The target is a DUF4898 domain-containing protein from Sulfurisphaera.

Target sequence: MVNVESIESSITELLKLYDCKDCHIVNFILIKDIYRFFKFVFDNESTKFIVILPSSNRELEKIIKDIGKNKVRVFYSIDLKENSFIICFCNK

Starting antibody Fv, numbered sequentially along each chain: VH: QVQLQQSGAELVRPGTSVKMSCKAAGYTFTDYEIGWIKQRPGHGLEWIGDIDTDDGKTNYNEKFKVKATLTADTSSVTAYMQLSSLTSEDSAIYYCTRFQVNYFQYWGQGTLVTVSA VL: DIVMTQSPSSLAMSVGQKVTLSCKSSQSLVSSNFSGSYLAWYQQKPGQSPKMLVYFASRRVSGVPDRFIGSGSGTDFTLTISSVQAEDLADYFCQQGVQYPITFGAGTKLELK

Structure prediction before any mutation:
């Protein structure tokens, strides 16, 4: 099981700032899978989100923001693999 | 509003085929898959299969692979399921669902199929 | 195939009582692509289509009342209704989405005393 506690301390402070809980690492192979994942999650939730993308992969932000609009904030981490991201459910 | 409107009830004879429809509204049809679920009293819910409305790719439960054929028509915004070689075991309510991330988020009202000798 | 076992098969409750429904899977519902559990709960009221209440084991669908609480991980899951209401009379199904074929539990029928 992926452990979000291994992510850098600056990300931990962001999660506290936005009152985020229930964080998950998601691994993906295809861009279509990412688009459909975010469509599903953002359509089913009234909460706000933090998505943490790998610093090596900057192309996903537009897709995620187009779907999530004002529900989602995007940040980057050098500690994430190119084919993964973290999504957290936030109260703020 | 997401809506899935299914075709009406069918009363059919054994050995025949039936094709039912599922018309989608309120969302971009090609952004989501359509799943199909069988429900019989005492047998719960059974996943039949799903179809990717963007490229037509299908996944079938092996139990239904010969029985069911899934298609979709983007111009009419409608998914279809055909059941072949009907038997009394095929008497059930059949639901179409908006299917994504292996969950069934929105359900049609169901199509009752009754196979009567 | 992953077998989903629900218990009890039925139960009767008075309005306001707490209800706990169990769902157990024959295999872990955690996939290599997601660290959560691929488990959903559905409510089906008499004469109606199923309605998704919970996905990812604990995430309540928008618009579902707070009294519906999904919990558990791996192979053992529960749906708790903290204070049952008359409109909660229904069958409840769990469903795994981790692998094909997608499978459901046999359901729990909730009746009002």
């Amino acid at each position: 099981m992926v452990n979000v506690e291994s992510i850098e301390s600056s990300i931990t402070e962001l999660l506290k700032l936005y009152d985020c809980k229930d964080c998950h690492i998601v691994n993906f192979i295809l861009i279509k899978d990412i688009y459909r994942f975010f469509k599903f999650v953002f359509d089913n939730e009234s909460t706000k989100f933090i998505v943490i993308l790998p610093s090596s992969n900057r192309e996903l932000e537009k897709i995620i923001k187009d779907i999530g609009k004002n529900k989602v904030r995007v940040f980057y981490s050098i500690d994430l693999k190119e084919n993964s991201f973290i999504i957290c459910f936030c109260n703020k | 509003q997401v809506q899935l409107q299914q075709s009406g009830a069918e009363l059919v004879r054994p050995g025949t085929s039936v094709k039912m429809s599922c018309k989608a509204a309120g969302y971009t049809f090609t952004d989501y898959e359509i799943g199909w679920i069988k429900q019989r009293p005492g047998h719960g819910l059974e996943w039949i299969g799903d179809i990717d409305t963007d490229d037509g790719k299908t996944n079938y439960n092996e139990k239904f692979k010969v029985k069911a054929t899934l298609t979709a028509d983007t111009s009419s915004v409608t998914a279809y399921m055909q059941l072949s070689s009907l038997t009394s075991e095929d008497s059930a309510i059949y639901y179409c669902t908006r299917f994504q991330v292996n969950y069934f988020q929105y359900w049609g009202q169901g199509t009752l199929v009754t196979v009567s000798a | 195939d992953i077998v989903m076992t629900q218990s009890p098969s039925s139960l009767a409750m008075s309005v306001g009582q707490k209800v706990t429904l169990s769902c157990k899977s024959s295999q872990s519902l955690v996939s290599s692509n997601f660290s959560g559990s691929y488990l959903a709960w559905y409510q089906q009221k008499p004469g109606q289509s199923p309605k998704m209440l919970v996905y990812f084991a604990s995430r309540r669908v928008s618009g579902v009342p707070d009294r519906f609480i999904g919990s558990g991980s791996g192979t053992d899951f529960t749906l708790t209704i903290s204070s049952v209401q008359a409109e909660d009379l229904a069958d409840y199904f769990c469903q795994q989405g981790v692998q094909y074929p997608i499978t459901f539990g046999a359901g729990t029928k909730l009746e009002l005393k």

All structures and effects described here come from computational prediction, and real binding may differ.

When L:Tyr55Phe was applied, predicted binding persisted essentially unchanged. (H: and L: mark the antibody's heavy and light chains; unprefixed residues are the target's.) This framework tyrosine lay against Phe40, Asn44 and Glu45 and hydrogen-bonded to Glu45. Phenylalanine lost the bond but kept the packing, suggesting that the ring mattered more than its hydroxyl. The starting design remained the template.

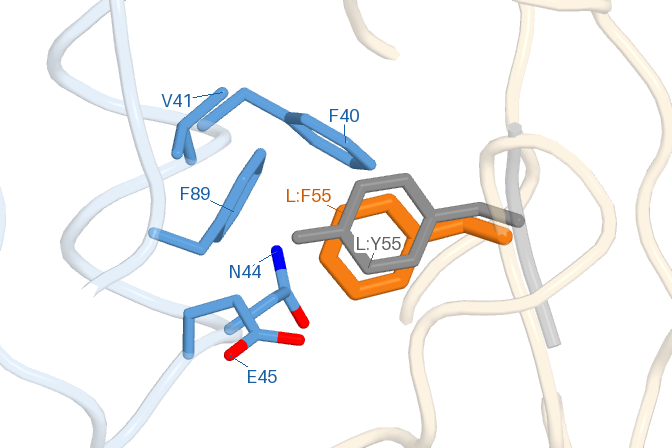
L:Tyr55Phe beside Phe40, Asn44 and Glu45, with the old side chain in gray, the new one in orange and the target in blue. The close-ups each come from a single predicted structure, whose polar contacts are dashed; the discussion ignores those that don't recur across predictions.

The predicted effect of L:Tyr55Arg was weaker binding. Arginine might have paired with Glu45, but the mutant could not be placed on the target with confidence and was dropped. A flexible, charged chain was probably a poor substitute for a ring against Phe40.

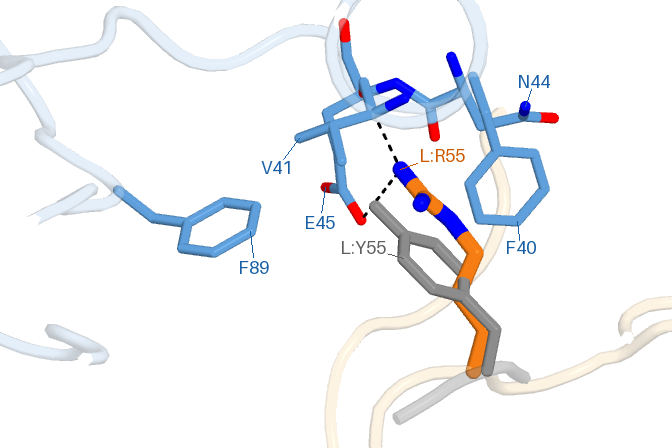
L:Tyr55Arg with Phe40, Asn44 and Glu45.

L:Phe56Leu yielded a binder predicted to grip the target more firmly than the template did. In CDR-L2, phenylalanine had packed against Phe37 alone, whereas leucine reached His24 and Phe89 as well. The smaller, branched side chain may have fitted better among these rings, although contacts also shifted elsewhere. This mutant became the template.

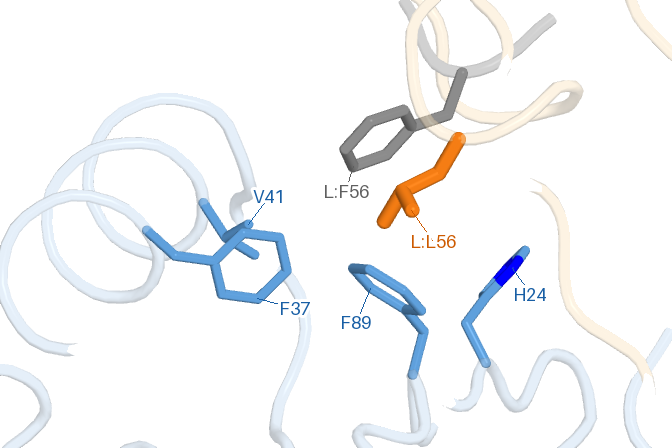
L:Phe56Leu among His24, Phe37, Val41 and Phe89.

H:Tyr103Trp + L:Ser58Asn was a predicted improvement. In CDR-H3, the larger tryptophan ring covered both Phe37 and Phe40, where tyrosine had met only Phe40. In CDR-L2, asparagine kept serine's hydrogen bond to Asp22 and added one to His24. Either could have helped, and both were carried forward, despite the loss of a salt bridge from H:Asp55 to Lys32.

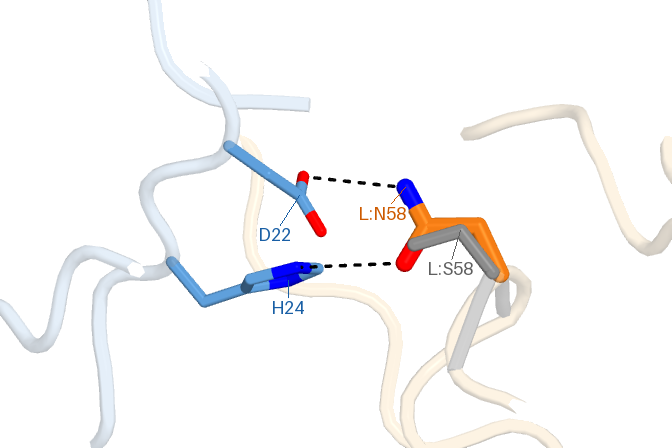
L:Ser58Asn with Asp22 and His24.

L:Phe34Tyr + L:Val98Ala made no real difference to modelled binding. The CDR-L1 ring still rested on Ile25 and Ile86 and now also met Ile11. In CDR-L3, valine had made no consistent contact, and alanine only grazed Leu30. The template stayed as it was.

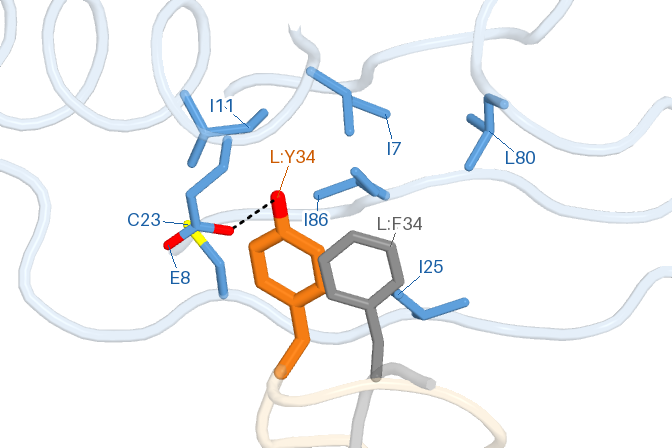
L:Phe34Tyr near Ile11, Ile25 and Ile86.

L:Gly36Thr + L:Tyr55Phe left the antibody a weaker binder in the prediction. Threonine gave CDR-L1 a hydrogen bond and packing against His24, but L:Leu56 lost its hold on that residue, and H:Gln100 lost a bond to the Arg36 backbone. Phenylalanine also gave up hydrogen bonds to Asn44 and Glu45. Crowding at His24 may have been responsible, or the hydroxyl may have mattered more in this template. Neither replacement was kept.

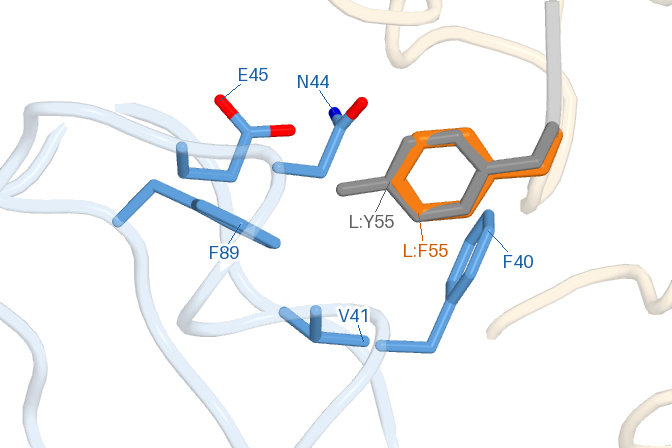
L:Tyr55Phe with Phe40, Asn44 and Glu45.

With H:Asp52Asn + L:Val61Ala applied, contact with the target was expected to weaken. Neutralizing the CDR-H2 aspartate removed its salt bridge to Lys32. Both valine and alanine only brushed Asn44, though neighboring L:Arg60 lost its backbone hydrogen bond there. The missing charge was a plausible cause, but it was not tested separately, and the pair was discarded.

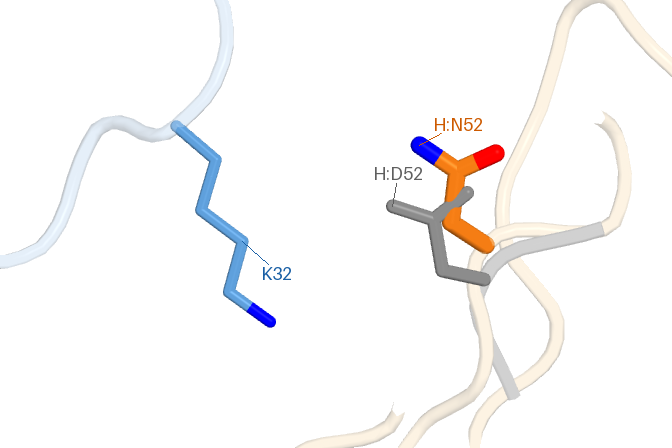
H:Asp52Asn and Lys32.

The expected effect of L:Phe34Tyr alone was binding that was neither stronger nor weaker. This time the ring left Ile25 and Ile86 and made only glancing contact with Asn27. That packing apparently contributed little, and the template was retained.

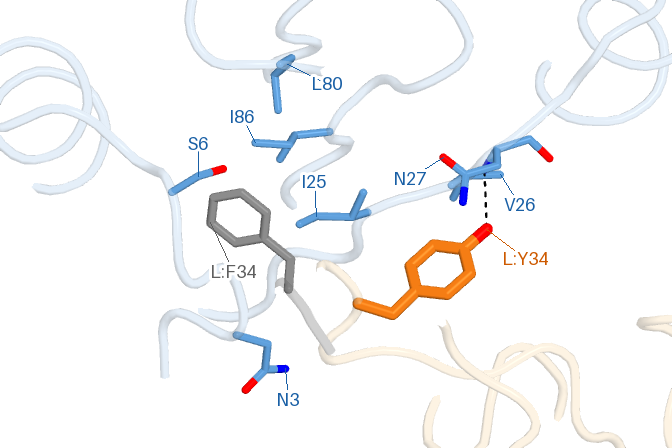
L:Phe34Tyr with Ile25, Asn27 and Ile86.

L:Arg59Glu + L:Ser62Thr gave a binder predicted to hold the target far less firmly. The CDR-L2 arginine had formed salt bridges with Asp22 and Glu45 while lying against Phe89, and serine had bonded to Asn44 through its backbone. No reliable complex emerged, and the mutant was set aside. Placing a negative charge between two acids seemed the likelier cause, though threonine could have contributed.

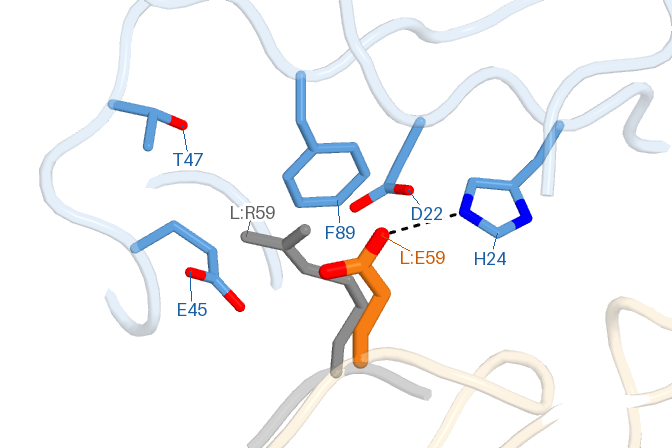
L:Arg59Glu with Asp22, Glu45 and Phe89.

H:Tyr32Trp + L:Tyr55Gln + L:Asn58His + L:Arg59Leu was a large predicted setback. The CDR-H1 tyrosine had only skimmed Arg36 and Lys39, but the light-chain replacements removed the ring against Phe40, the amide bonded to Asp22 and His24, and the positive charge between Asp22 and Glu45. With no trustworthy binding arrangement, the damage could not be apportioned. None was adopted.

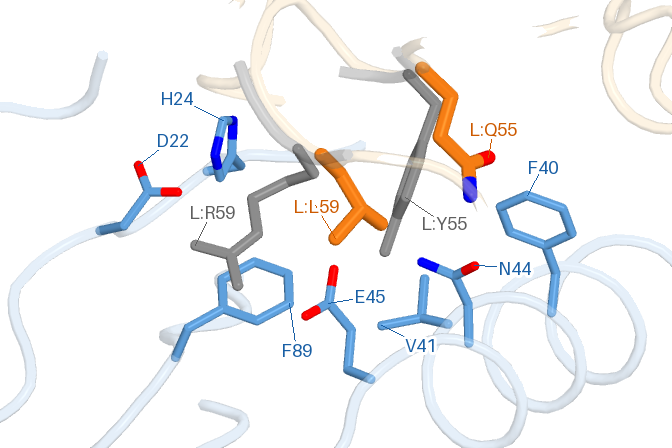
L:Tyr55Gln and L:Arg59Leu laid onto the template's pose, with Asp22, Phe40, Glu45 and Phe89.

L:Tyr38Phe made computed binding no different. Without its hydroxyl, this CDR-L1 ring went from grazing Val26 and Phe37 to packing against them, and H:Tyr32 settled against Arg36. A nonpolar ring suited those hydrophobic neighbors, but the closer fit brought no clear gain, so the template stood.

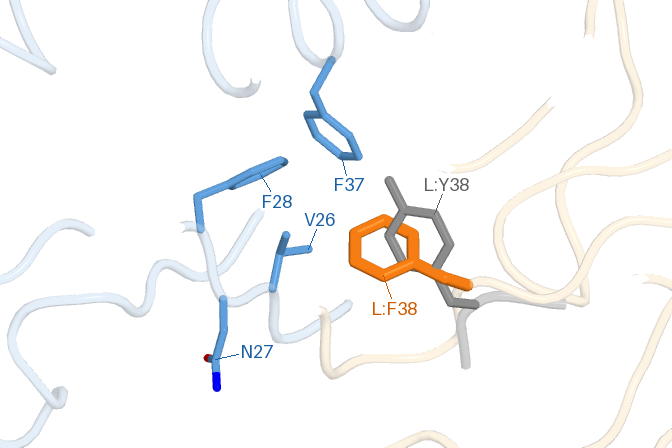
L:Tyr38Phe with Val26 and Phe37.

L:Phe34Tyr + L:Ser62Arg left the antibody a stronger predicted binder. Tyrosine made only faint contact with Ile25. Arginine, at the end of CDR-L2, preserved the backbone bond to Asn44, packed along that residue and added a hydrogen bond to the Asp43 backbone. Since L:Phe34Tyr alone had been neutral on this same template, the arginine probably supplied the gain, its long side chain reaching the end of the target's helix. Both entered the template.

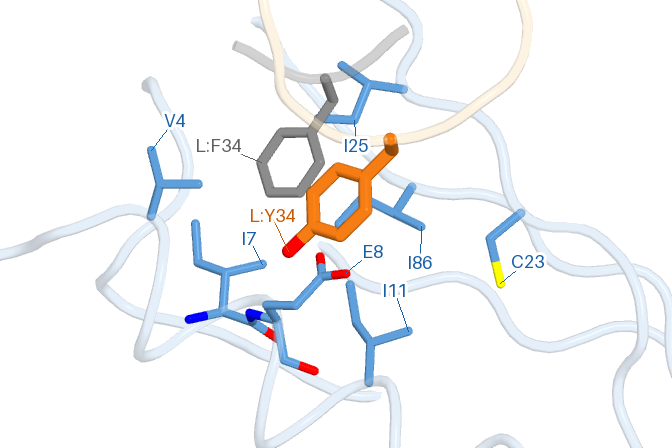
L:Phe34Tyr with Ile11, Ile25 and Ile86.

When L:Ser37Asn was applied, modelled binding held steady. This CDR-L1 position traded a slight touch on His24 for one on Met1, with no firm interaction in either case. The replacement was not taken up.

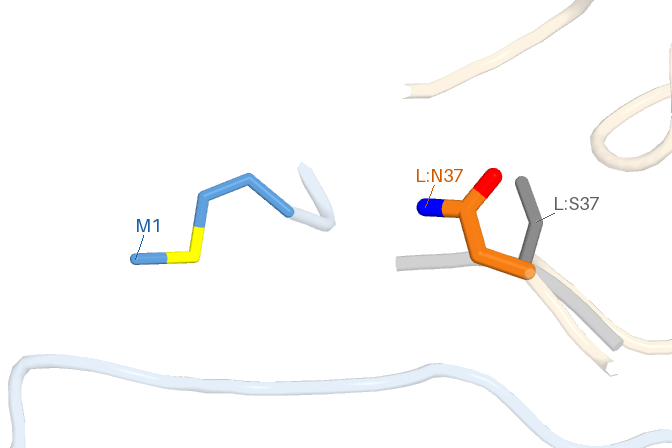
L:Ser37Asn and Met1.

The predicted effect of L:Tyr34His + L:Arg59Tyr was much weaker binding. No convincing position was found for the antibody, and the pair was rejected. L:Tyr34 had been peripheral, whereas a tyrosine in place of L:Arg59 could not reproduce the salt bridges to Asp22 and Glu45. Every mutant lacking that arginine had fared very badly, which pointed to its charge, although it was never replaced alone.

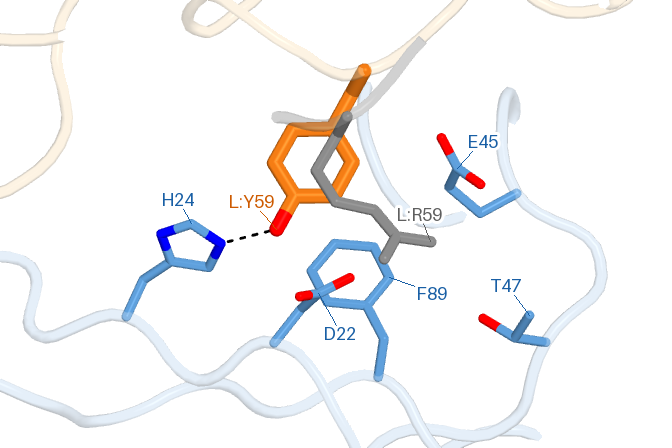
L:Arg59Tyr with Asp22, Glu45 and Phe89.

H:Gly56Asp + L:Ser37Asn + L:Tyr38Phe + L:Val98Ala produced a binder expected to grip more firmly than the template. L:Phe38 packed against Val26, Ile31 and Phe37, where tyrosine had met only Val26. L:Asn37 brushed Met1, and neither H:Asp56 nor L:Ala98 made lasting contact. Elsewhere, Lys32 switched its salt bridge from H:Asp52 to H:Glu33 and H:Asp50, and the L:Ser32 backbone bonded to Asn27. The light-chain replacements had all appeared in neutral mutants, and the new aspartate could only have acted indirectly, so no single one could be credited. All four were kept.

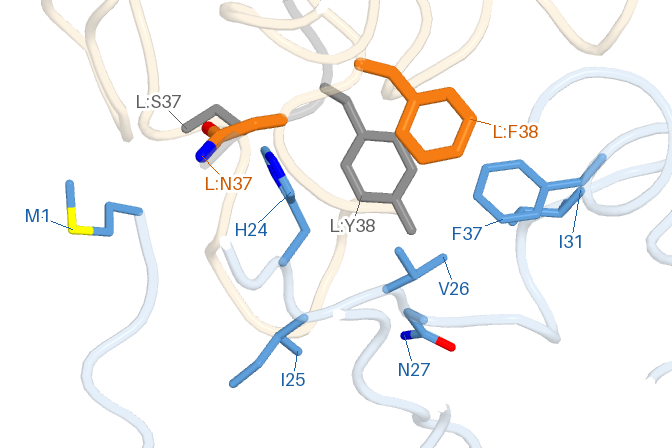
L:Tyr38Phe and L:Ser37Asn with Met1, Val26, Ile31 and Phe37.

That mutant was the best design overall, with a confidently modelled interface and far better predicted binding than the start.

Final sequence: VH: QVQLQQSGAELVRPGTSVKMSCKAAGYTFTDYEIGWIKQRPGHGLEWIGDIDTDDDKTNYNEKFKVKATLTADTSSVTAYMQLSSLTSEDSAIYYCTRFQVNWFQYWGQGTLVTVSA VL: DIVMTQSPSSLAMSVGQKVTLSCKSSQSLVSSNYSGNFLAWYQQKPGQSPKMLVYLANRRVRGVPDRFIGSGSGTDFTLTISSVQAEDLADYFCQQGAQYPITFGAGTKLELK

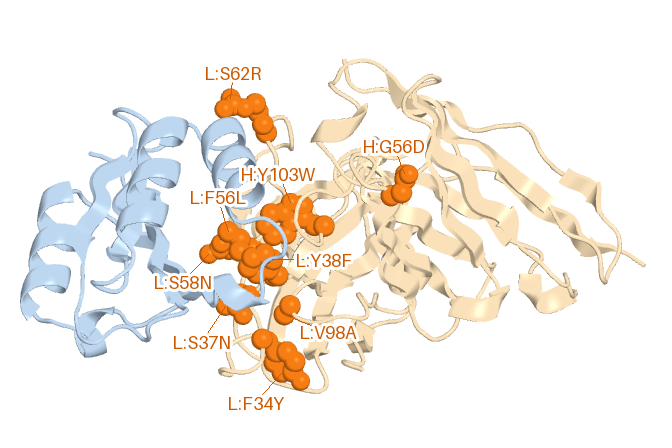
The final complex, with the target in pale blue, the antibody in pale orange and side chains that differ from the start as orange spheres.

Against this target, the predictions favored hydrophobic cover for the helix bearing Phe37 and Phe40: H:Val101, a large ring at H:Trp103, an aromatic at L:Tyr55 and a nonpolar ring at L:Phe38, which also reached Val26 and Ile31. Leucine was preferred to phenylalanine at L:56, although its contacts did not all persist.

Around that patch, they favored matching polar partners: L:Arg59 between Asp22 and Glu45, L:Asn58 bonding to Asp22 and His24, L:Arg62 reaching Asp43 and Asn44, and heavy-chain acids near Lys32. Backbone bonds from CDR-L1 to Asn27 completed the site, while L:34, L:37 and L:98 tolerated the modest changes tried.

The main things to avoid were removing the positive charge at L:59 and giving up the ring at L:55. Less certainly, the predictions also disfavored neutralizing an acid paired with Lys32 or adding bulk at L:Gly36 beside His24.